The target is a bacterial MoaD/ThiS family protein: MLTVRLTPHLKRFFPVPDEVQVDATTLPEMVQRLDDLWPGLGFYVVDERGALRENVAIWVDGTRLLDRSRFGEPVRDGAVVHVMQALSGG

The starting binder is a nanobody, numbered sequentially along its chain: QVQLVESGGGLVQAGGSLRLSCAASGFTSRERVVHWYRQAPGKEREWVAAIIWITGKPHYADSVKGRFTISRDNAKNTVYLQMNSLKPEDTAVYYCNVLEYDSYGEIYEYWGQGTQVTVSS

A model of the two together, with the target as the first chain:
Amino acid sequence: MLTVRLTPHLKRFFPVPDEVQVDATTLPEMVQRLDDLWPGLGFYVVDERGALRENVAIWVDGTRLLDRSRFGEPVRDGAVVHVMQALSGG
Amino acid sequence: QVQLVESGGGLVQAGGSLRLSCAASGFTSRERVVHWYRQAPGKEREWVAAIIWITGKPHYADSVKGRFTISRDNAKNTVYLQMNSLKPEDTAVYYCNVLEYDSYGEIYEYWGQGTQVTVSS
């Protein structure tokens, strides 16, 4: 179970809460659960091939995911994940 | 240039069926989601259904599950909402909404003009 925190920019398009609990053990699984809850939200994070977008930043328990090859690795149960998209000026 | 045109609305007796269409043009990205919303007079706009364009995966509001079916025709670039077992409570203007994502994940939102559905008792 992950706690996911999303940026306020998404509220323009999706009725997302400030944080949400999702049943996932990896970040790609988390993205799929978010997309199931708010159809289309997954494309905020990944492209059509499931690859993490270059301009998306993810923090897991306060540590930024810098090595994108680790996107598919297991995440500890109870982790807090922040997802942000770097927009213009970002 | 993107355009969305809804059609298929009309007057129908309770228990009847209608099929709405959302014909799209000008989209170049496969990364998009199509939503149907509806709004009755004096009420807030209500989400009804969605389809993920590339996968065809549908989603439904609880109030319409089992009665409405969303689908797509890739060749015609058109999304359909098949509405069965219609009730007077389904009376509303139905709107097509598209979120299209560019290669950076920037979201572009488009709305159709709406099509009226009226269900008489």

All structures and binding outcomes here are computed predictions, not assay results.

Q: What do the binder substitutions leucine 99 to phenylalanine, tyrosine 104 to glycine and isoleucine 107 to valine do to the complex?

A: They are predicted to weaken it greatly, leaving no reliable pose. In the CDR3 loop, Leu99 and Ile107 pack against target Phe13, and Leu99 also meets Phe14. Reshaping that hydrophobic fit or loosening the loop with glycine could be responsible. The starting design remains the running best.

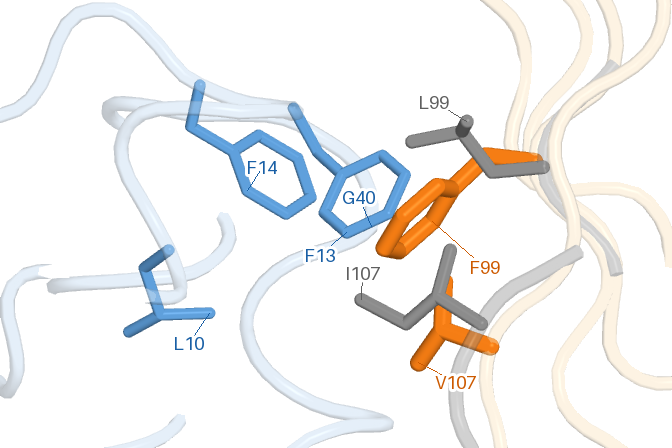
Isoleucine 107 to valine and leucine 99 to phenylalanine on the earlier pose near target Phe13 and Phe14, with old side chains gray, new ones orange and target residues blue. Throughout, dashed lines are the polar contacts of just the one model drawn; the text follows the consensus of the predictions, so the two can differ.

Q: Does binding get worse or better with leucine 99 to phenylalanine and glutamate 106 to valine?

A: Most likely neither. Phe99 keeps the contacts with target Phe13 and Phe14, so an aromatic ring seems acceptable here. Val106, like the glutamate, only grazes target Gln85. Neither substitution is kept.

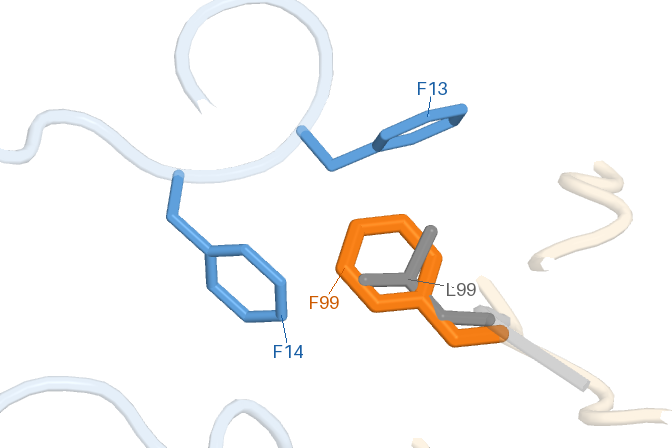
Leucine 99 to phenylalanine beside target Phe13 and Phe14.

Q: Do aspartate 102 to tryptophan, glycine 105 to phenylalanine and isoleucine 107 to tyrosine strengthen or weaken the complex?

A: They weaken it severely in the prediction and are dropped. The backbones of binder Asp102 and Gly105 hydrogen-bond to target Arg53 and Gln85, respectively. Bulky rings may crowd this stretch of CDR3, though no dependable pose emerges to show it.

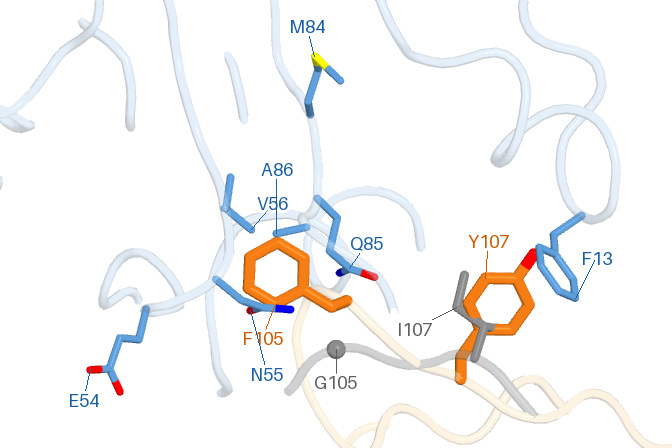
Isoleucine 107 to tyrosine and glycine 105 to phenylalanine on the earlier pose, near target Phe13, Asn55 and Gln85.

Q: Are arginine 30 to glutamine and valine 33 to isoleucine enhancing, neutral or detrimental for affinity?

A: Strongly detrimental, as modelled, so both are discarded. In CDR1, Arg30 forms a salt bridge with target Glu48, which neutral glutamine cannot. Val33 rests against target Pro39 and Gly40, where there may be little room for a larger side chain.

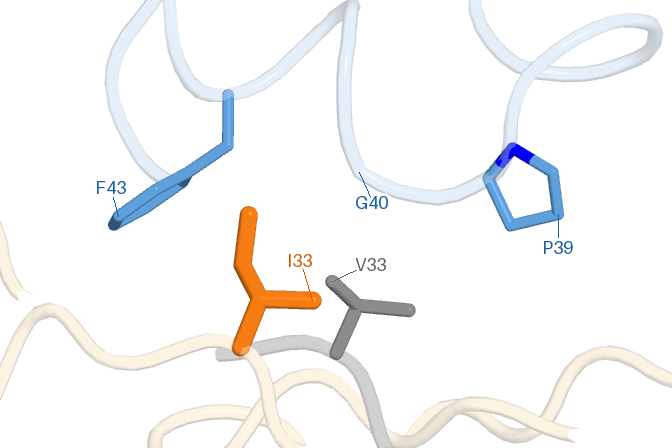
Valine 33 to isoleucine beside target Pro39, Gly40 and Phe43.

Q: Is binding gained or reduced with arginine 30 to serine, glutamate 31 to valine and tyrosine 104 to aspartate?

A: Neither; predicted binding is about unchanged, and the running best stands. The binder loses its salt bridges to target Glu48 and Arg53, but Val31 still packs on target Phe43 and Glu48, without glutamate's like-charge repulsion. Asp104 keeps the backbone hydrogen bond to target Asn55 and adds another to Gln85. Arg30 thus appears dispensable here, which casts suspicion on Ile33 in the previous step.

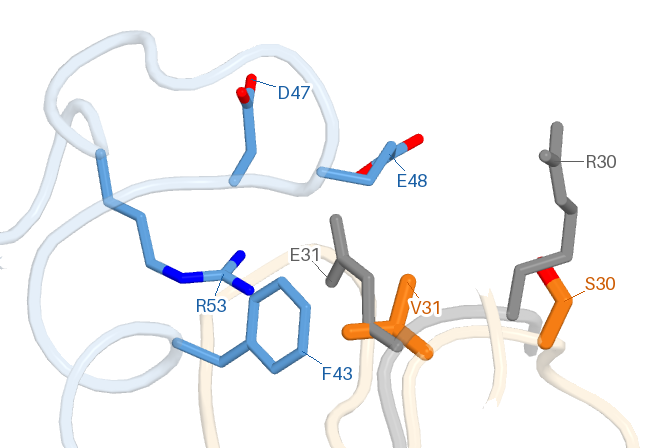
Glutamate 31 to valine and arginine 30 to serine near target Phe43, Glu48 and Arg53.

Q: What do aspartate 102 to tryptophan, serine 103 to glycine and isoleucine 107 to valine do to the complex's strength?

A: Its computed strength falls sharply, and none is kept. Binder Asp102 and Ser103 both hold target Arg53 through their backbones, so altering the loop's shape could undo those bonds. Valine also offers target Phe13 less surface.

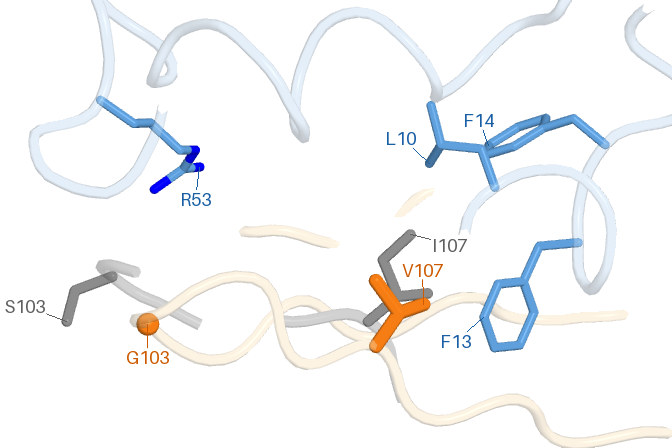
Isoleucine 107 to valine and serine 103 to glycine near target Phe13 and Arg53.

Q: Is binding worse or better with isoleucine 52 to tyrosine and tyrosine 104 to glutamine?

A: Probably neither, so the running best stays. In CDR2, Tyr52 retains packing on target Phe43 and adds hydrogen bonds to Asp35 and the Gly40 backbone. Lost packing by binder Glu31 and Val33 may offset this. Gln104 preserves the bond to target Asn55, which, coming from the backbone, needs no particular side chain.

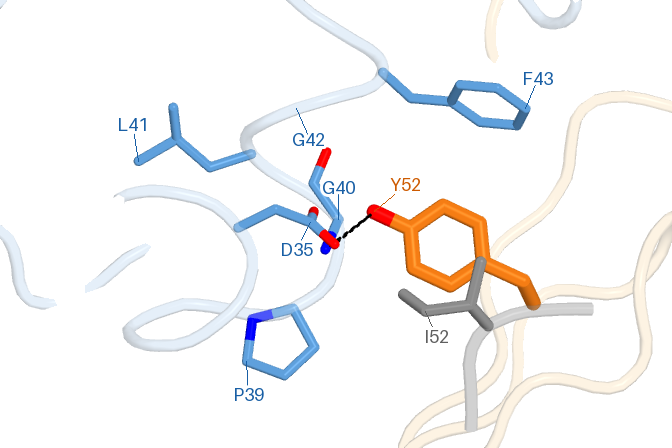
Isoleucine 52 to tyrosine near target Asp35, Gly40 and Phe43.

Q: Do isoleucine 52 to asparagine, lysine 57 to serine and glutamate 106 to tyrosine strengthen or weaken the complex?

A: They are predicted to strengthen it, and this variant becomes the running best. Asn52 stays on target Phe43 but leaves Pro39, Ser57 gives up the salt bridge to target Asp36, and Tyr106 only brushes target Asn55. The benefit may be indirect: binder Val33, Trp47 and Ile107 gain packing on target Phe43, Pro39 and Tyr44, respectively. No single substitution can take the credit.

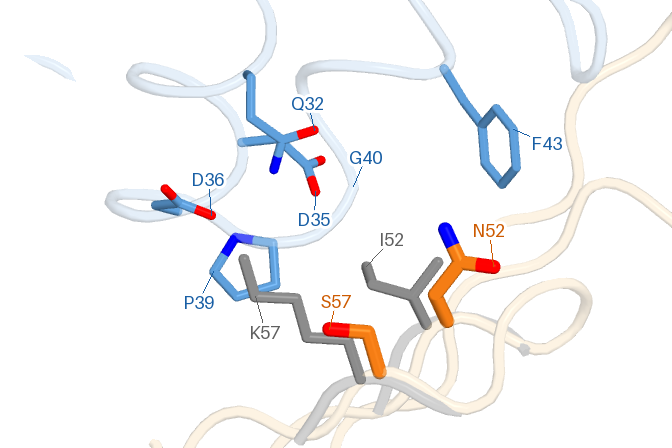
Isoleucine 52 to asparagine and lysine 57 to serine near target Asp36, Pro39 and Phe43.

Q: How would you classify glutamate 31 to histidine, asparagine 52 to methionine and histidine 59 to valine?

A: Highly detrimental to predicted affinity, so they are set aside. Histidine cannot replace Glu31's salt bridge to target Arg53, and valine may not reach target Asp36 and Pro39 as His59 does. Methionine also changes the fit against target Phe43. Without a credible pose, the cause stays open.

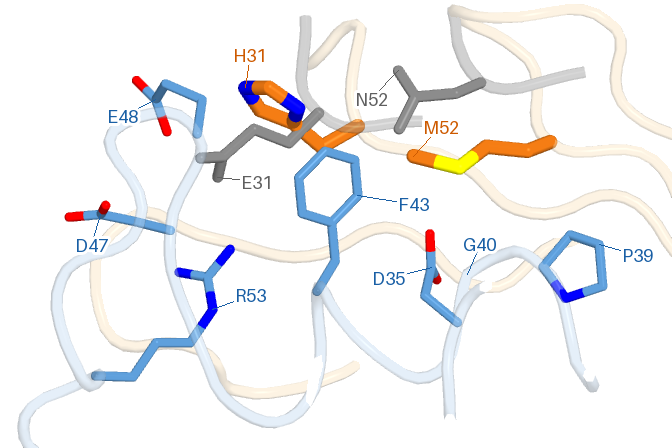
Glutamate 31 to histidine and asparagine 52 to methionine near target Phe43, Glu48 and Arg53.

Q: Is binding gained or reduced with tyrosine 106 to phenylalanine and isoleucine 107 to leucine?

A: Greatly reduced, the prediction says, and neither is kept. Binder Tyr106 hardly meets the target, whereas Ile107 packs on target Phe13 and Tyr44. Leucine is equally hydrophobic but branches differently, so shape at 107 may matter.

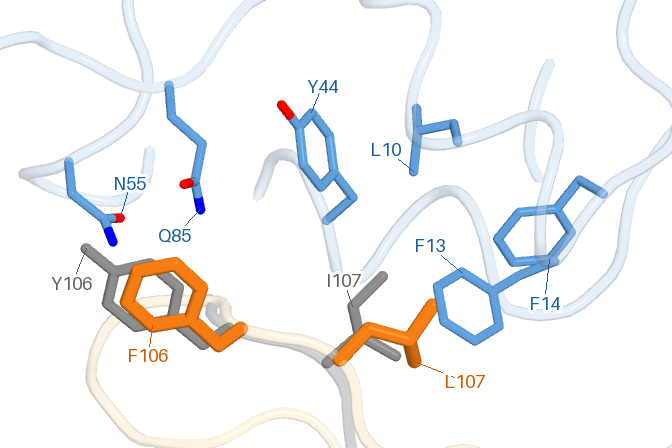
Isoleucine 107 to leucine and tyrosine 106 to phenylalanine near target Phe13, Tyr44 and Asn55.

Q: What do asparagine 52 to glutamate, tyrosine 101 to leucine and serine 103 to aspartate do to the complex?

A: They weaken the modelled complex drastically and are rejected. Binder Tyr101 packs on target Gly40, Phe43 and Tyr44 and hydrogen-bonds to the Gly40 backbone. Leucine has neither its ring nor its hydroxyl, and the new negative charges may add to the cost.

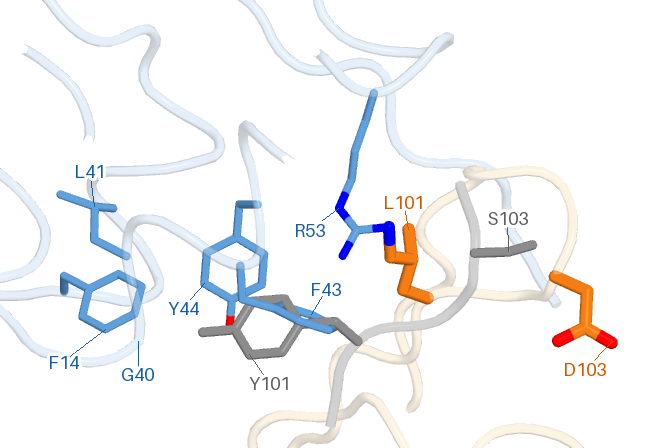
Tyrosine 101 to leucine and serine 103 to aspartate near target Gly40, Phe43, Tyr44 and Arg53.

Q: Does binding get worse or better with tyrosine 104 to phenylalanine and glycine 105 to aspartate?

A: Much worse, most likely, so the running best is unchanged. Position 104 has already tolerated very different side chains, which points toward 105. Binder Gly105 only skims target Tyr44 and Arg53, but it may allow a tight fit or a backbone bend that aspartate cannot.

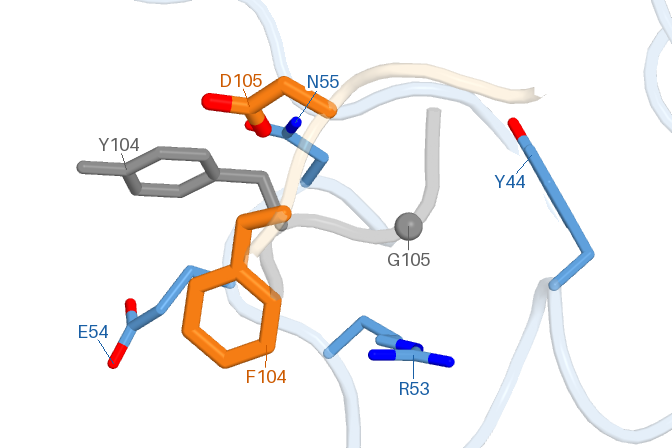
Glycine 105 to aspartate and tyrosine 104 to phenylalanine on the earlier pose, near target Tyr44, Arg53 and Asn55.

Q: Do valine 33 to glutamate, serine 103 to leucine and glycine 105 to tryptophan strengthen or weaken the complex?

A: They are expected to weaken it badly and are dropped. Glutamate would put a charge where binder Val33 meets the nonpolar target residues Pro39, Gly40 and Phe43. The larger CDR3 side chains might also disturb the loop beside target Arg53.

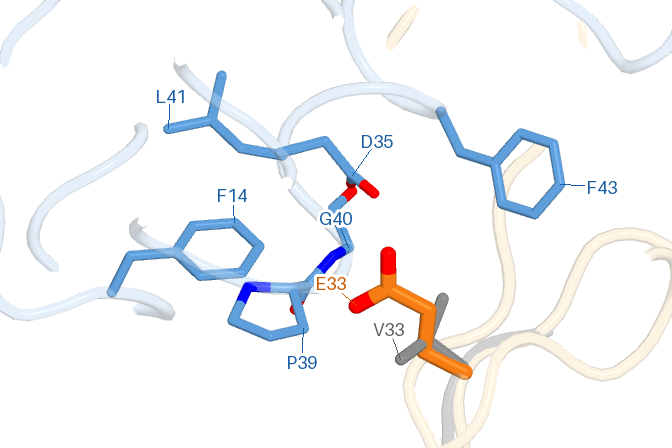
Valine 33 to glutamate on the earlier pose, near target Pro39, Gly40 and Phe43.

Q: Are histidine 59 to arginine, tyrosine 101 to isoleucine and glycine 105 to serine enhancing, neutral or detrimental?

A: Very detrimental to computed affinity; none carries forward. The binder loses the Tyr101 ring against target Phe43 and Tyr44, the His59 ring against target Pro39, and glycine's flexibility. Any of these could explain the lack of a settled pose.

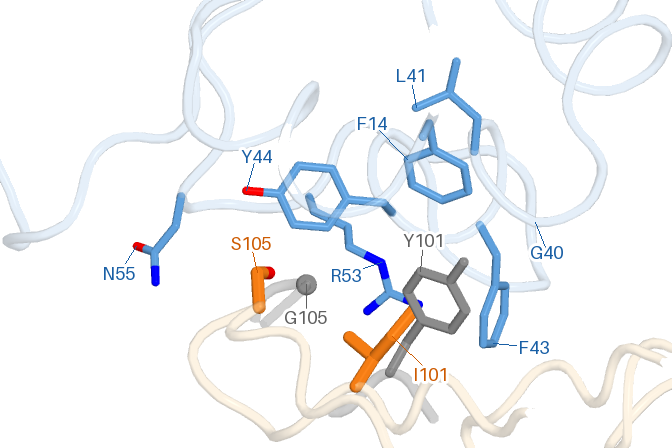
Tyrosine 101 to isoleucine and glycine 105 to serine near target Gly40, Phe43, Tyr44 and Arg53.

Q: Is binding gained or reduced with leucine 99 to alanine, glycine 105 to proline and tyrosine 106 to asparagine?

A: Predicted binding is heavily reduced, and the running best holds. Alanine is probably too short to replace Leu99 against target Phe14, while proline restricts the backbone where glycine left it free.

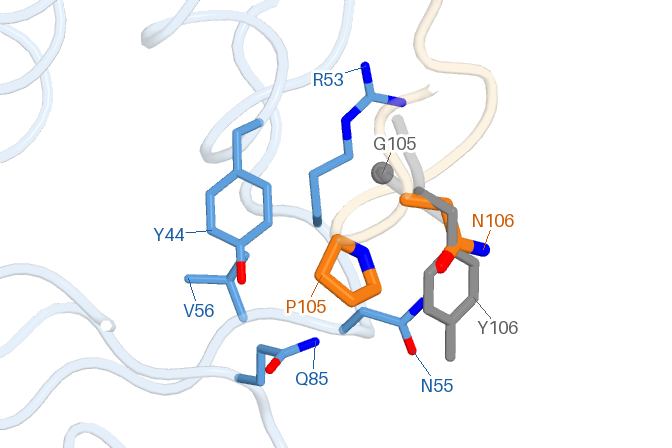
Glycine 105 to proline and tyrosine 106 to asparagine on the earlier pose, near target Tyr44, Arg53 and Asn55.

Q: What do glutamate 31 to arginine, tyrosine 101 to phenylalanine and glutamate 109 to proline do to the complex?

A: They weaken it in the prediction and are not kept. Arg31 hydrogen-bonds to the backbone of target Phe43 and Val46, but faces target Arg53 with a like charge instead of a salt bridge. Phe101 keeps aromatic packing but loses the bond to target Gly40, while Pro109 still meets target Phe13. Binder Arg30 and His35 also lose polar contacts, and the new packing on target Phe14 apparently does not compensate.

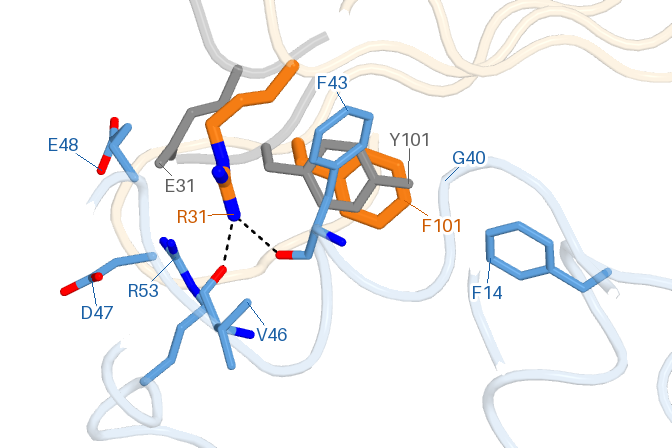
Glutamate 31 to arginine and tyrosine 101 to phenylalanine near target Gly40, Phe43 and Arg53.

Q: Is binding worse or better with serine 103 to glutamine and tyrosine 106 to glutamate?

A: Better, most likely, and this becomes the running best. Gln103 keeps the backbone bond to target Arg53, and the restored Glu106 only brushes target His9 and Gln85. Binder Tyr104 gains packing on target Asn55, while binder His59 leaves target Asp36. These small shifts do not clearly explain the gain.

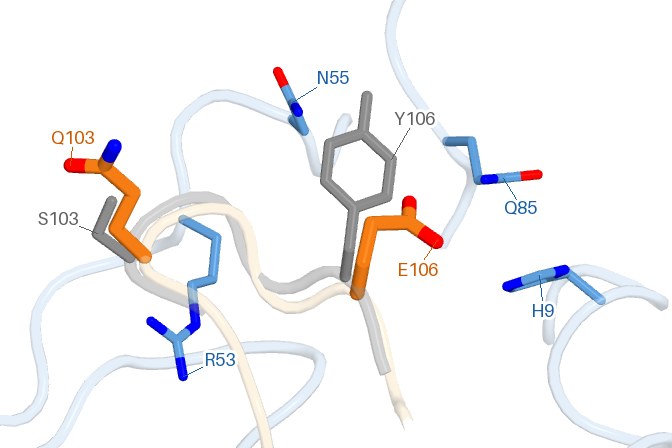
Serine 103 to glutamine and tyrosine 106 to glutamate near target His9, Arg53, Asn55 and Gln85.

Q: Do arginine 32 to phenylalanine and leucine 99 to phenylalanine strengthen or weaken the complex?

A: They greatly weaken the predicted complex and are discarded. Binder Leu99 packs on target Phe14, but phenylalanine was tolerated there in an earlier background. That suggests a problem at binder position 32, although arginine's faint contact with target Phe43 does not explain it.

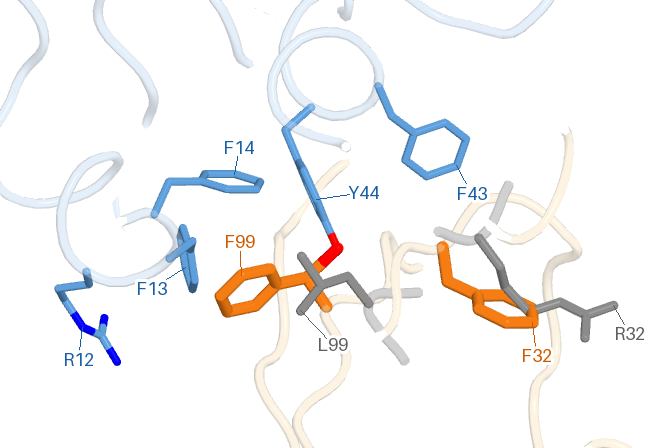
Leucine 99 to phenylalanine and arginine 32 to phenylalanine near target Phe13, Phe14 and Phe43.

Q: How would you classify arginine 32 to isoleucine, isoleucine 54 to leucine and isoleucine 107 to lysine?

A: Severely detrimental, as modelled, so none is kept. Lysine would place a charge against target Phe13 and Tyr44, which may be costly. Losing binder Arg32 or reshaping Ile54's contact with target Glu48 could also contribute.

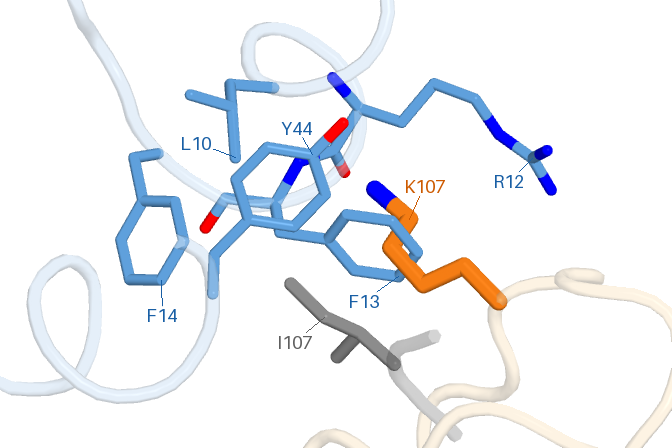
Isoleucine 107 to lysine on the earlier pose, near target Phe13, Phe14 and Tyr44.

Q: Which design is best overall?

A: The one carrying isoleucine 52 to asparagine, lysine 57 to serine and serine 103 to glutamine, with position 106 back at glutamate. It is predicted to bind far better than the start, with moderate confidence in its interface.

Its sequence is: QVQLVESGGGLVQAGGSLRLSCAASGFTSRERVVHWYRQAPGKEREWVAAINWITGSPHYADSVKGRFTISRDNAKNTVYLQMNSLKPEDTAVYYCNVLEYDQYGEIYEYWGQGTQVTVSS

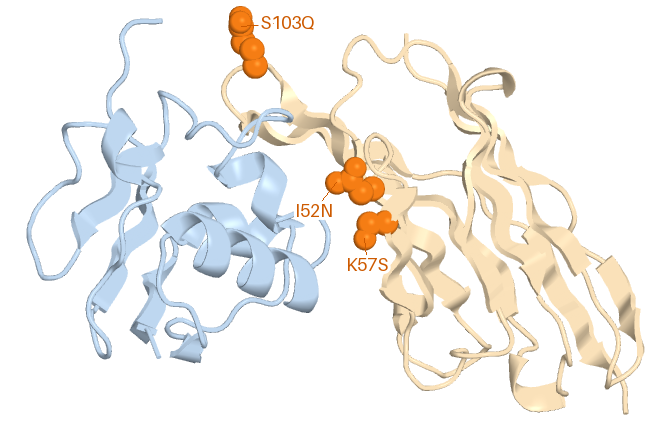
The whole final complex, with the target pale blue, the binder pale orange and side chains that differ from the start as orange spheres.

Q: What does this target want from a binder?

A: The predictions favor close packing on its nonpolar surface. Binder Val33, His35, Ala50, His59 and framework Trp47 gather around target Pro39, while Asn52 meets target Phe43. Binder Leu99 and Ile107 supply hydrophobic side chains for target Phe13, Phe14 and Tyr44. Tyrosine suits binder position 101, with a ring for target Phe43 and Tyr44 and a hydroxyl available for the Gly40 backbone.

Target Arg53 is held by the binder backbone at 102 and 103 and by Glu31, and binder Arg30 pairs with target Glu48, though the salt bridges appear negotiable. Binder positions 52, 104 and 106 accept varied side chains.

The predictions argue against putting charges into the nonpolar contacts or a positive charge beside target Arg53. They also favor leaving binder Arg32, Val33, Tyr101, Asp102, Gly105 and Ile107 alone. Every variant altering one of these fared worse, although always alongside other substitutions.